# A nanobody against a Streptomyces winged helix-turn-helix protein

The target was a winged helix-turn-helix domain-containing protein from an unclassified Streptomyces.

Target sequence: MGRTRAAVLHAIATHPGCNTAELAAVLGIGPSGASQHATVLRQAGLVTTLRHRNSAVHTPTSTGLSLLMLHN

Starting nanobody, numbered sequentially: QVQLQESGGGLEQAGDSLRLSCAASGLTSSTYAMGWFRQAPGKEREFVAYISSNGGFTYYTNSVKGRFTISRDNAKNTVYLQMNSLKPEDTAVYYCARAALGYYLNRPEAYDYWGQGTQVTVSS

Here is the predicted structure of the unmutated complex.
Amino acid sequence: MGRTRAAVLHAIATHPGCNTAELAAVLGIGPSGASQHATVLRQAGLVTTLRHRNSAVHTPTSTGLSLLMLHN
Amino acid sequence: QVQLQESGGGLEQAGDSLRLSCAASGLTSSTYAMGWFRQAPGKEREFVAYISSNGGFTYYTNSVKGRFTISRDNAKNTVYLQMNSLKPEDTAVYYCARAALGYYLNRPEAYDYWGQGTQVTVSS
Repeated sequence: MGRTRAAVLHAIATHPGCNTAELAAVLGIGPSGASQHATVLRQAGLVTTLRHRNSAVHTPTSTGLSLLMLHN
Repeated sequence: QVQLQESGGGLEQAGDSLRLSCAASGLTSSTYAMGWFRQAPGKEREFVAYISSNGGFTYYTNSVKGRFTISRDNAKNTVYLQMNSLKPEDTAVYYCARAALGYYLNRPEAYDYWGQGTQVTVSS
């Protein structure tokens, strides 16, 4: 997984339930970039995105969290 | 200044329980994930447990799974480690730490602020 996608996954895992605007702010990027990265992670099964009120919120899956752990 | 202070360490017998606390001051908020690490004499600091910023996700090293529970009270800026069924192998200095971005969460390099540690000793 590339450094950018690893950083996005890390941000979601450390701030579960964040919306796309919050994710963009944590990463220091634009909202469309954050949305694109979250979509890639969702399609890969590493993040779940749910509609809450009028926002999309992002949460790691167990697979996504496991990728942020170094296994020996 | 950001400071993390562990407390609750002590001398216990195998099978006993102990709860550690990690109080944050200066900076740390509910927006940061936290971890517990431990270091036994002559060994490297090893990962114990992780908790996300809102407490919704936790992760444990295999040797403590089912015995230790990490939790947090964000109103008090405090993270806890409940240690049940203690074993002599749990003897170590326990550190809490604040997670940073861009690293494996079970590696010390992923953490940018560390407490001073609290000693836990478990006799057989």

All structures and binding outcomes here were computed, not measured.

## Step 1: F57I

The first swap replaced F57 in the nanobody's CDR2. Its contacts were unknown, because the starting design could not be placed reliably on the target. The variant scored above the start and became the baseline, the design to beat. I57 rested against target P16, P60 and L65, a nonpolar patch that may suit a compact, branched side chain better than a flat ring.

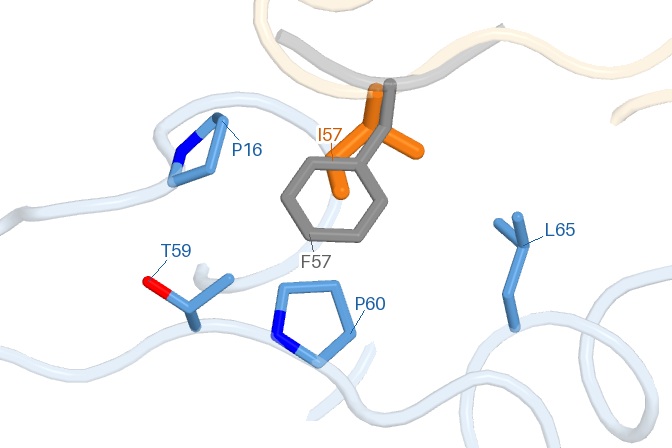
F57I near target P16, P60 and L65, with the old side chain gray, the new one orange and target residues blue. Dashes in these pictures mark polar contacts in a single prediction; the text follows the consensus of the predictions, so the two can differ.

## Step 2: Y50S/G102H/L105N

In CDR2, Y50 hydrogen-bonded to the backbone of target A13. In CDR3, the backbone of G102 bonded to target H10, while L105 touched H10, L68 and M69 and made a backbone-to-backbone bond with L68. Predicted binding was far weaker, and the swaps were dropped. No dependable pose remained. Serine lacks tyrosine's reach and asparagine lacks leucine's nonpolar surface, but no single swap could be blamed.

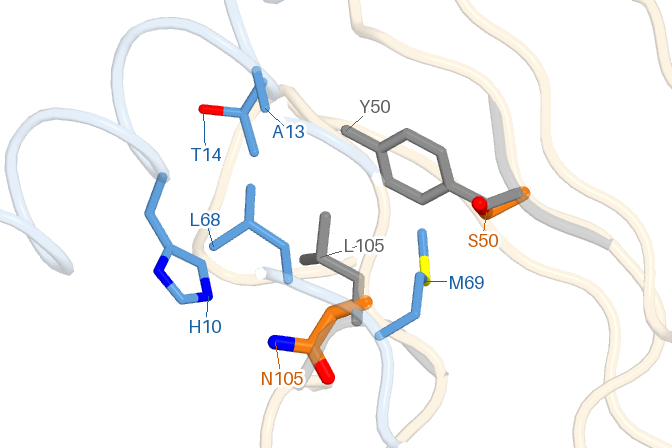
L105N and Y50S overlaid on the baseline pose, near target H10, A13, T14, L68 and M69.

## Step 3: A33Y

A33, in CDR1, lay against target T14. Tyrosine here was strongly disfavored by the calculation, so alanine stayed. The nanobody lost its defined placement, probably because a large ring could not fit where a methyl group had sufficed.

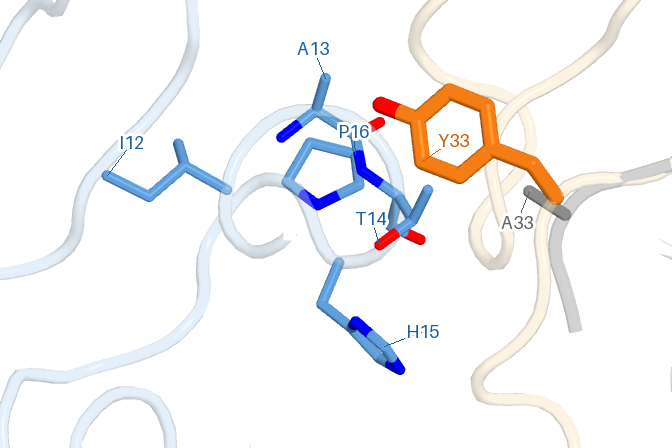
A33Y overlaid on the baseline pose, beside target residues I12 to P16.

## Step 4: N106G

N106, in CDR3, touched target M69 and L70 and hydrogen-bonded to the L70 backbone. The glycine variant scored far below the baseline and was discarded. Its position on the target became uncertain, plausibly because removing the side chain took away both the packing and the amide that made the bond.

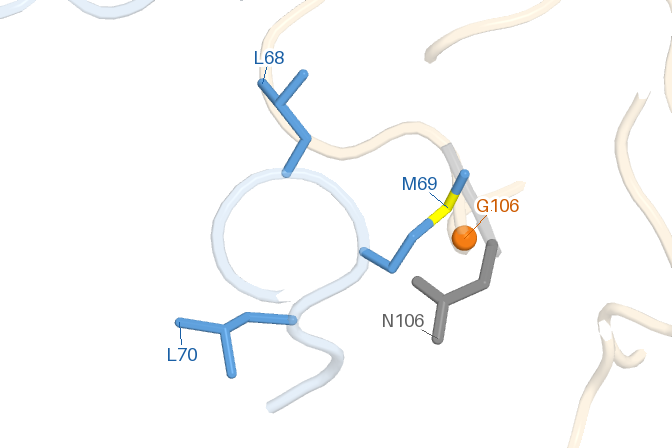
N106G beside target L68, M69 and L70.

## Step 5: S52Y/S53H

In CDR2, S52 leaned on target P16, and S53 bonded to the T14 backbone through both its own backbone and its side chain. The pair of swaps was expected to hurt binding badly and was not kept. No reliable complex emerged. Rings may have crowded a loop that ran very close to the target's main chain.

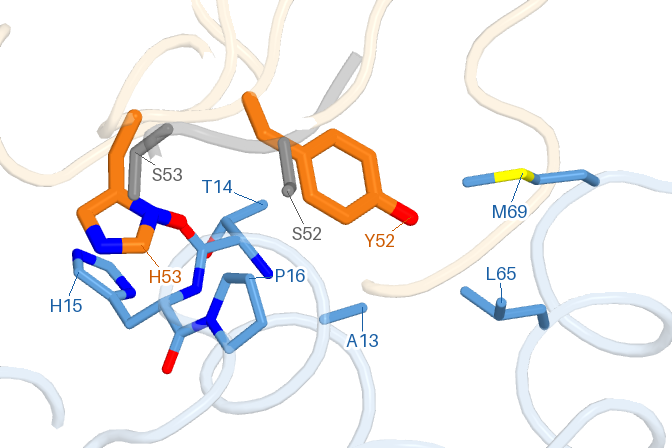
S52Y/S53H near target A13, T14, H15 and P16.

## Step 6: Y103F

The backbone of Y103, in CDR3, hydrogen-bonded to target H10. With phenylalanine, the nanobody was predicted to bind more tightly, and this became the baseline. F103 no longer showed that bond but settled against target A6, L67 and L68. Removing the hydroxyl probably made the ring easier to bury among these nonpolar helix residues.

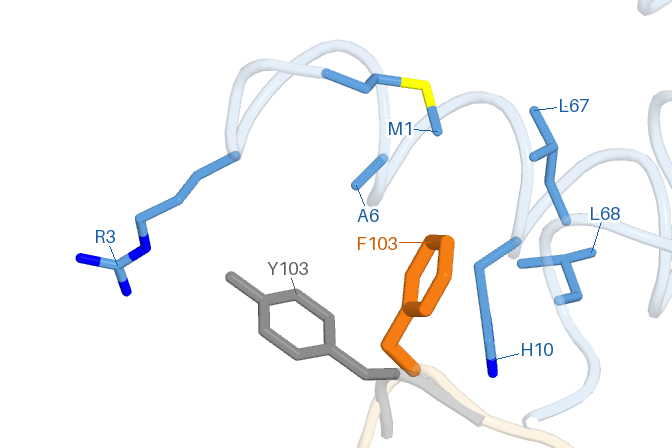
Y103F near target A6, H10, L67 and L68.

## Step 7: Y59G

Y59, in CDR2, covered target L65 and M69. Glycine made predicted binding much weaker and was rejected. The pose became unreliable, suggesting that these hydrophobic residues needed a side chain against them, although glycine could also have loosened the nanobody's strand.

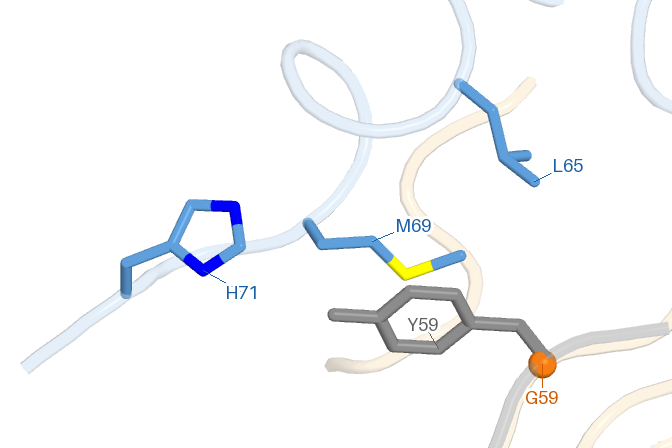
Y59G overlaid on the baseline pose, near target L65, M69 and H71.

## Step 8: A99I/L101P

In CDR3, A99 had no consistent target contact, and L101 only grazed target H10. The calculation favored the double swap, and both changes entered the baseline. I99 reached target T14, P101 still just brushed H10, and the nanobody's L105 lost its H10 contact. Isoleucine may have filled a gap and proline may have stiffened the loop, but their effects were not separated.

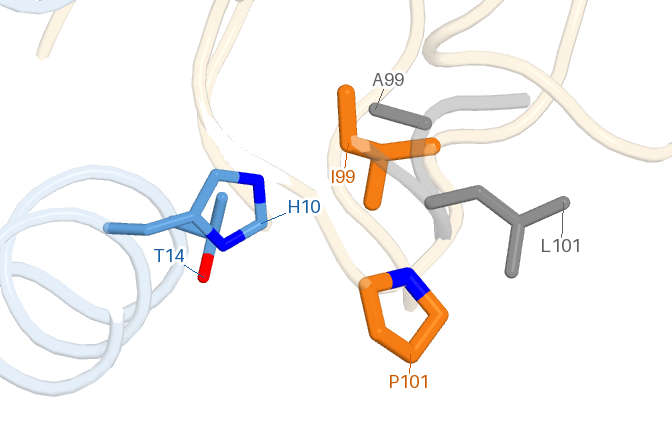
A99I/L101P near target H10 and T14.

## Step 9: A100L/N106L

In CDR3, A100 made marginal contact with target H10, while N106 still held M69 and L70. This variant scored well below the baseline and was set aside. It had no trustworthy pose. Leucine resembles asparagine in size but cannot make its hydrogen bond to the L70 backbone, a likely cost, though added bulk at position 100 may also have mattered.

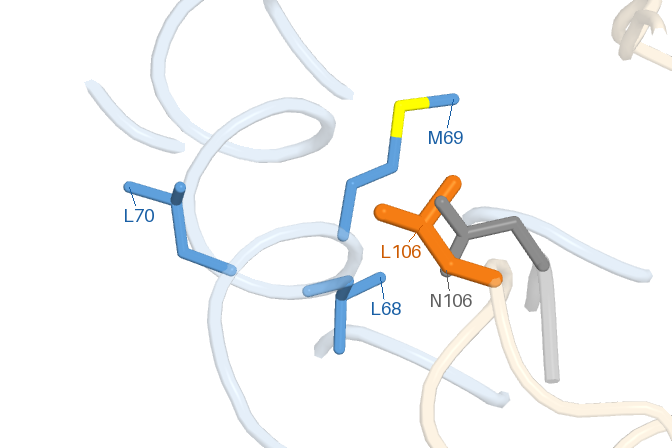
N106L beside target L68, M69 and L70.

## Step 10: Y50W/G102A/Y104F

The nanobody's Y50 bonded to the target's A13 backbone, G102 now skimmed H10, and Y104 in CDR3 lay on M69 and L70. Predicted binding was essentially unchanged, so the baseline stood. W50 traded the bond for packing against target A13, T14 and L65, and A102 remained at the edge of H10. F104 added target L68 to its contacts, while F103 lost L67. Gains and losses may have cancelled, and the Y50 hydrogen bond appeared replaceable in this combination.

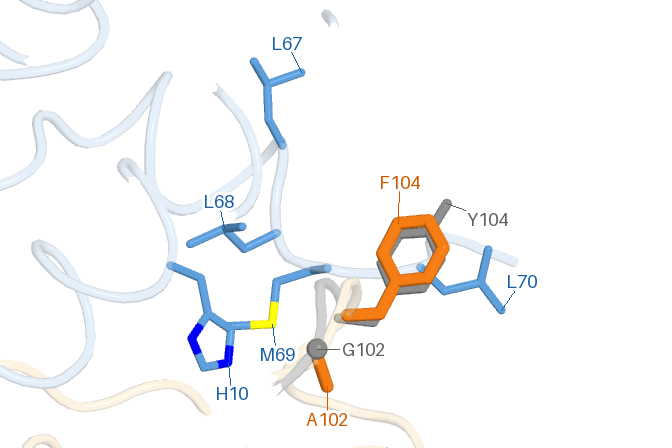
Y104F and G102A near target H10, L67, L68, M69 and L70.

## Step 11: P108A

P108, in CDR3, had no persistent contact with the target. The alanine variant scored about level with the baseline and was not adopted. A108 also stayed clear of the target, and the loop apparently did not depend on proline's rigidity here.

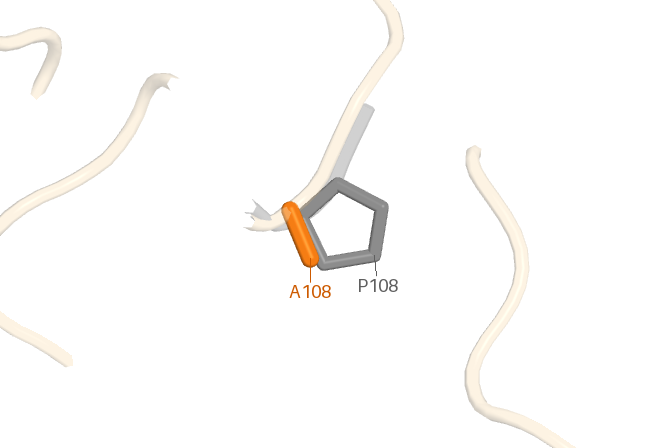
P108A, with no target residue near enough to draw.

## Step 12: Y50D/S53D/I57V

In CDR2, Y50 and S53 bonded to the backbone of target A13 and T14, respectively, and I57 sat on P16, P60 and L65. The variant was predicted to bind far more weakly and was abandoned. It could not be positioned with confidence. Aspartate normally cannot donate a hydrogen bond and is repelled by backbone carbonyls, while valine offers less packing surface, so any of the swaps could have contributed.

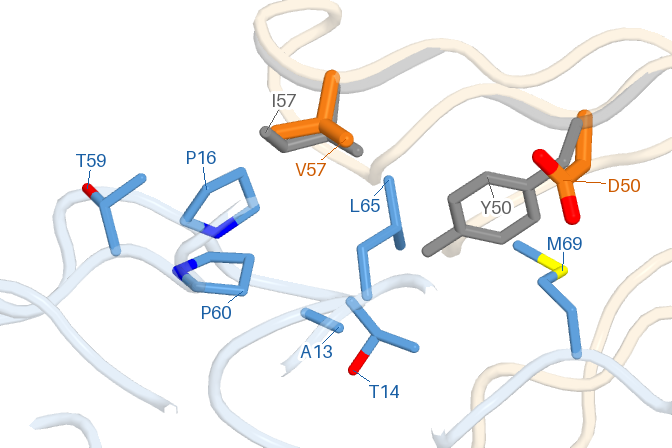
I57V and Y50D overlaid on the baseline pose, near target A13, T14, P16, P60 and L65.

## Step 13: S52H/N54F

S52 and N54, in CDR2, both touched target P16, and N54 also hydrogen-bonded to its backbone. The variant scored below the baseline, which was retained.

The contacts shifted considerably. The nanobody's new H52 bonded to the target's I12 backbone and touched A13 and P60, while F54 met the target's own H52, V57 and T59. Nanobody S30 and Y32 picked up P16, and Y50 gained L65, but S53 lost its bonds to T14 and I57 left P16. The larger side chains seem to have displaced the loop, and the new packing probably did not repay the lost bonds.

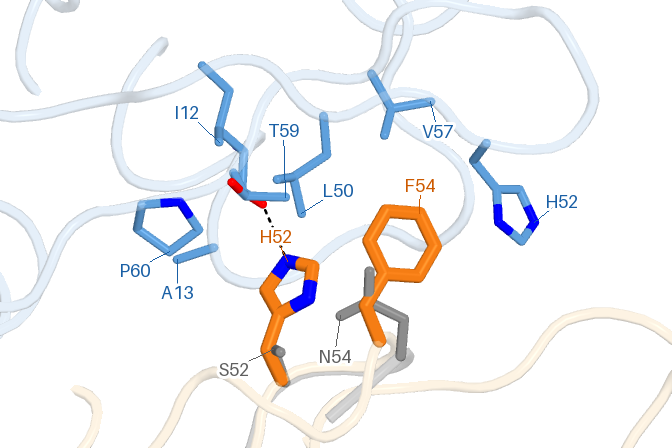
S52H/N54F with the old nanobody laid onto the new pose, near target I12, A13, H52, V57, T59 and P60.

## Step 14: S29F/G56A/Y59I

S29 in CDR1 and G56 in CDR2 made no lasting target contacts, and Y59 by now touched only target M69. Predicted binding was stronger, and all three swaps were carried forward. F29 remained off the interface, A56 brushed target P16, and I59 kept M69. Nanobody T31 gained a backbone hydrogen bond to target H15, and framework residue F47 reached M69 as L105 lost it. A small resettling may explain the gain, which could not be assigned to one swap. Together with step 7, this suggested that position 59 needed hydrophobic bulk but not necessarily a ring.

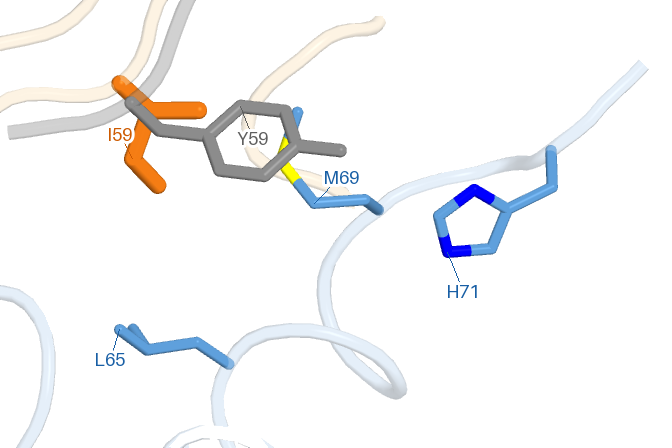
Y59I near target L65, M69 and H71.

## Step 15: L105Y/N106A

In CDR3, L105 lay against target L68 and shared a backbone hydrogen bond with it, while N106 engaged M69 and L70. The calculation heavily disfavored these swaps, and neither was kept. A clear pose was lost. Alanine, like glycine and leucine before it, could not supply asparagine's bond to L70, and tyrosine may also have been too large at position 105.

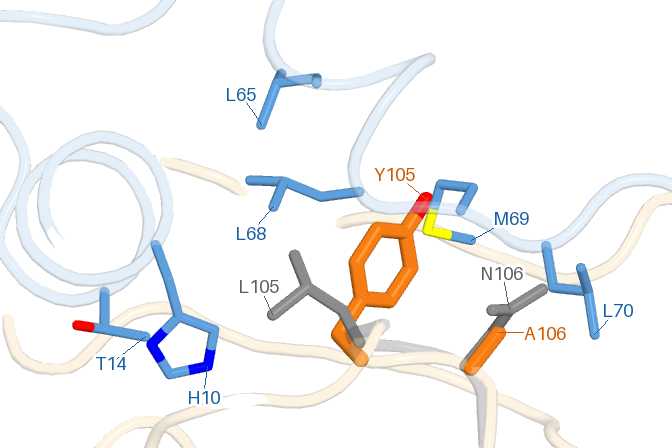
L105Y/N106A overlaid on the baseline pose, near target L65, L68, M69 and L70.

## Step 16: A33G

The methyl group of A33, in CDR1, still met target T14. Removing it was expected to hurt binding, so alanine remained. The complex held together, but G33 had no steady contact. With step 3, this pointed to a snug space that glycine underfilled and tyrosine overfilled.

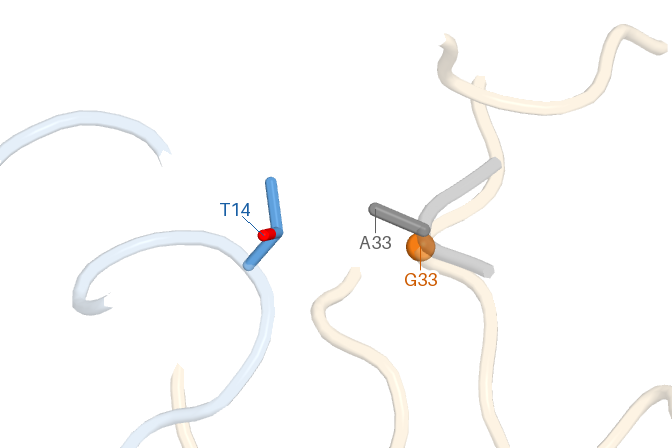
A33G beside target T14.

## Step 17: A56V/G102N/F103V

The nanobody's A56 lightly touched target P16, G102 grazed H10, and F103 spanned A6, L67 and L68. This variant was predicted to bind more weakly and was not taken up. V56 pressed against P16, the N102 backbone bonded to H10, and I99 also reached H10, but V103 kept only A6. Losing the ring's cover over the target leucines probably outweighed the additions, though that swap was not tested alone.

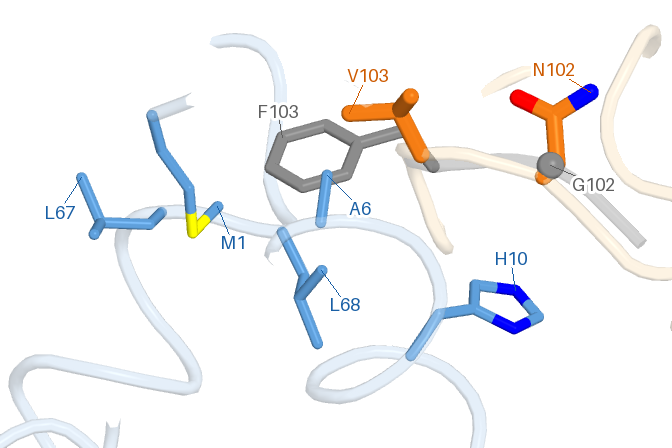
F103V and G102N near target A6, H10, L67 and L68.

## What this target wants from a binder

The best design was the baseline from step 14, carrying S29F/G56A/F57I/Y59I/A99I/L101P/Y103F. It scored far above the start and had a confidently predicted interface.

Final nanobody: QVQLQESGGGLEQAGDSLRLSCAASGLTFSTYAMGWFRQAPGKEREFVAYISSNGAITIYTNSVKGRFTISRDNAKNTVYLQMNSLKPEDTAVYYCARIAPGFYLNRPEAYDYWGQGTQVTVSS

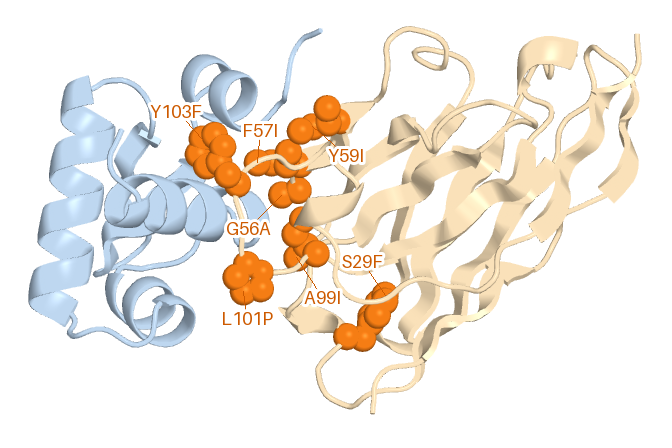
The whole final complex, with the target pale blue, the nanobody pale orange and side chains that differ from the start as orange spheres.

The predictions favored nonpolar side chains on the target's hydrophobic patches. Isoleucine at nanobody position 57 suited target P16, P60 and L65, and phenylalanine at 103 suited A6, L67 and L68. F47, I59, Y104, L105 and R107 together covered target L68 to L70, while A33 and I99 met T14.

They also favored compact polar residues along the target's exposed backbone: S53 at T14, N54 at P16 and N106 at L70, with a small S52 beside P16. Main-chain bonds from T31 to target H15 and from L105 to L68 supported these. Y50 bonded to target A13, although tryptophan was tolerated there alongside other swaps, and position 108 accepted alanine.

The calculations argued against replacing N106, stripping the side chain from position 59, or making position 33 either glycine or bulky. Combined swaps also cautioned against rings at 52 to 54, aspartate at 50 and 53, a small residue at 103, and replacing L105.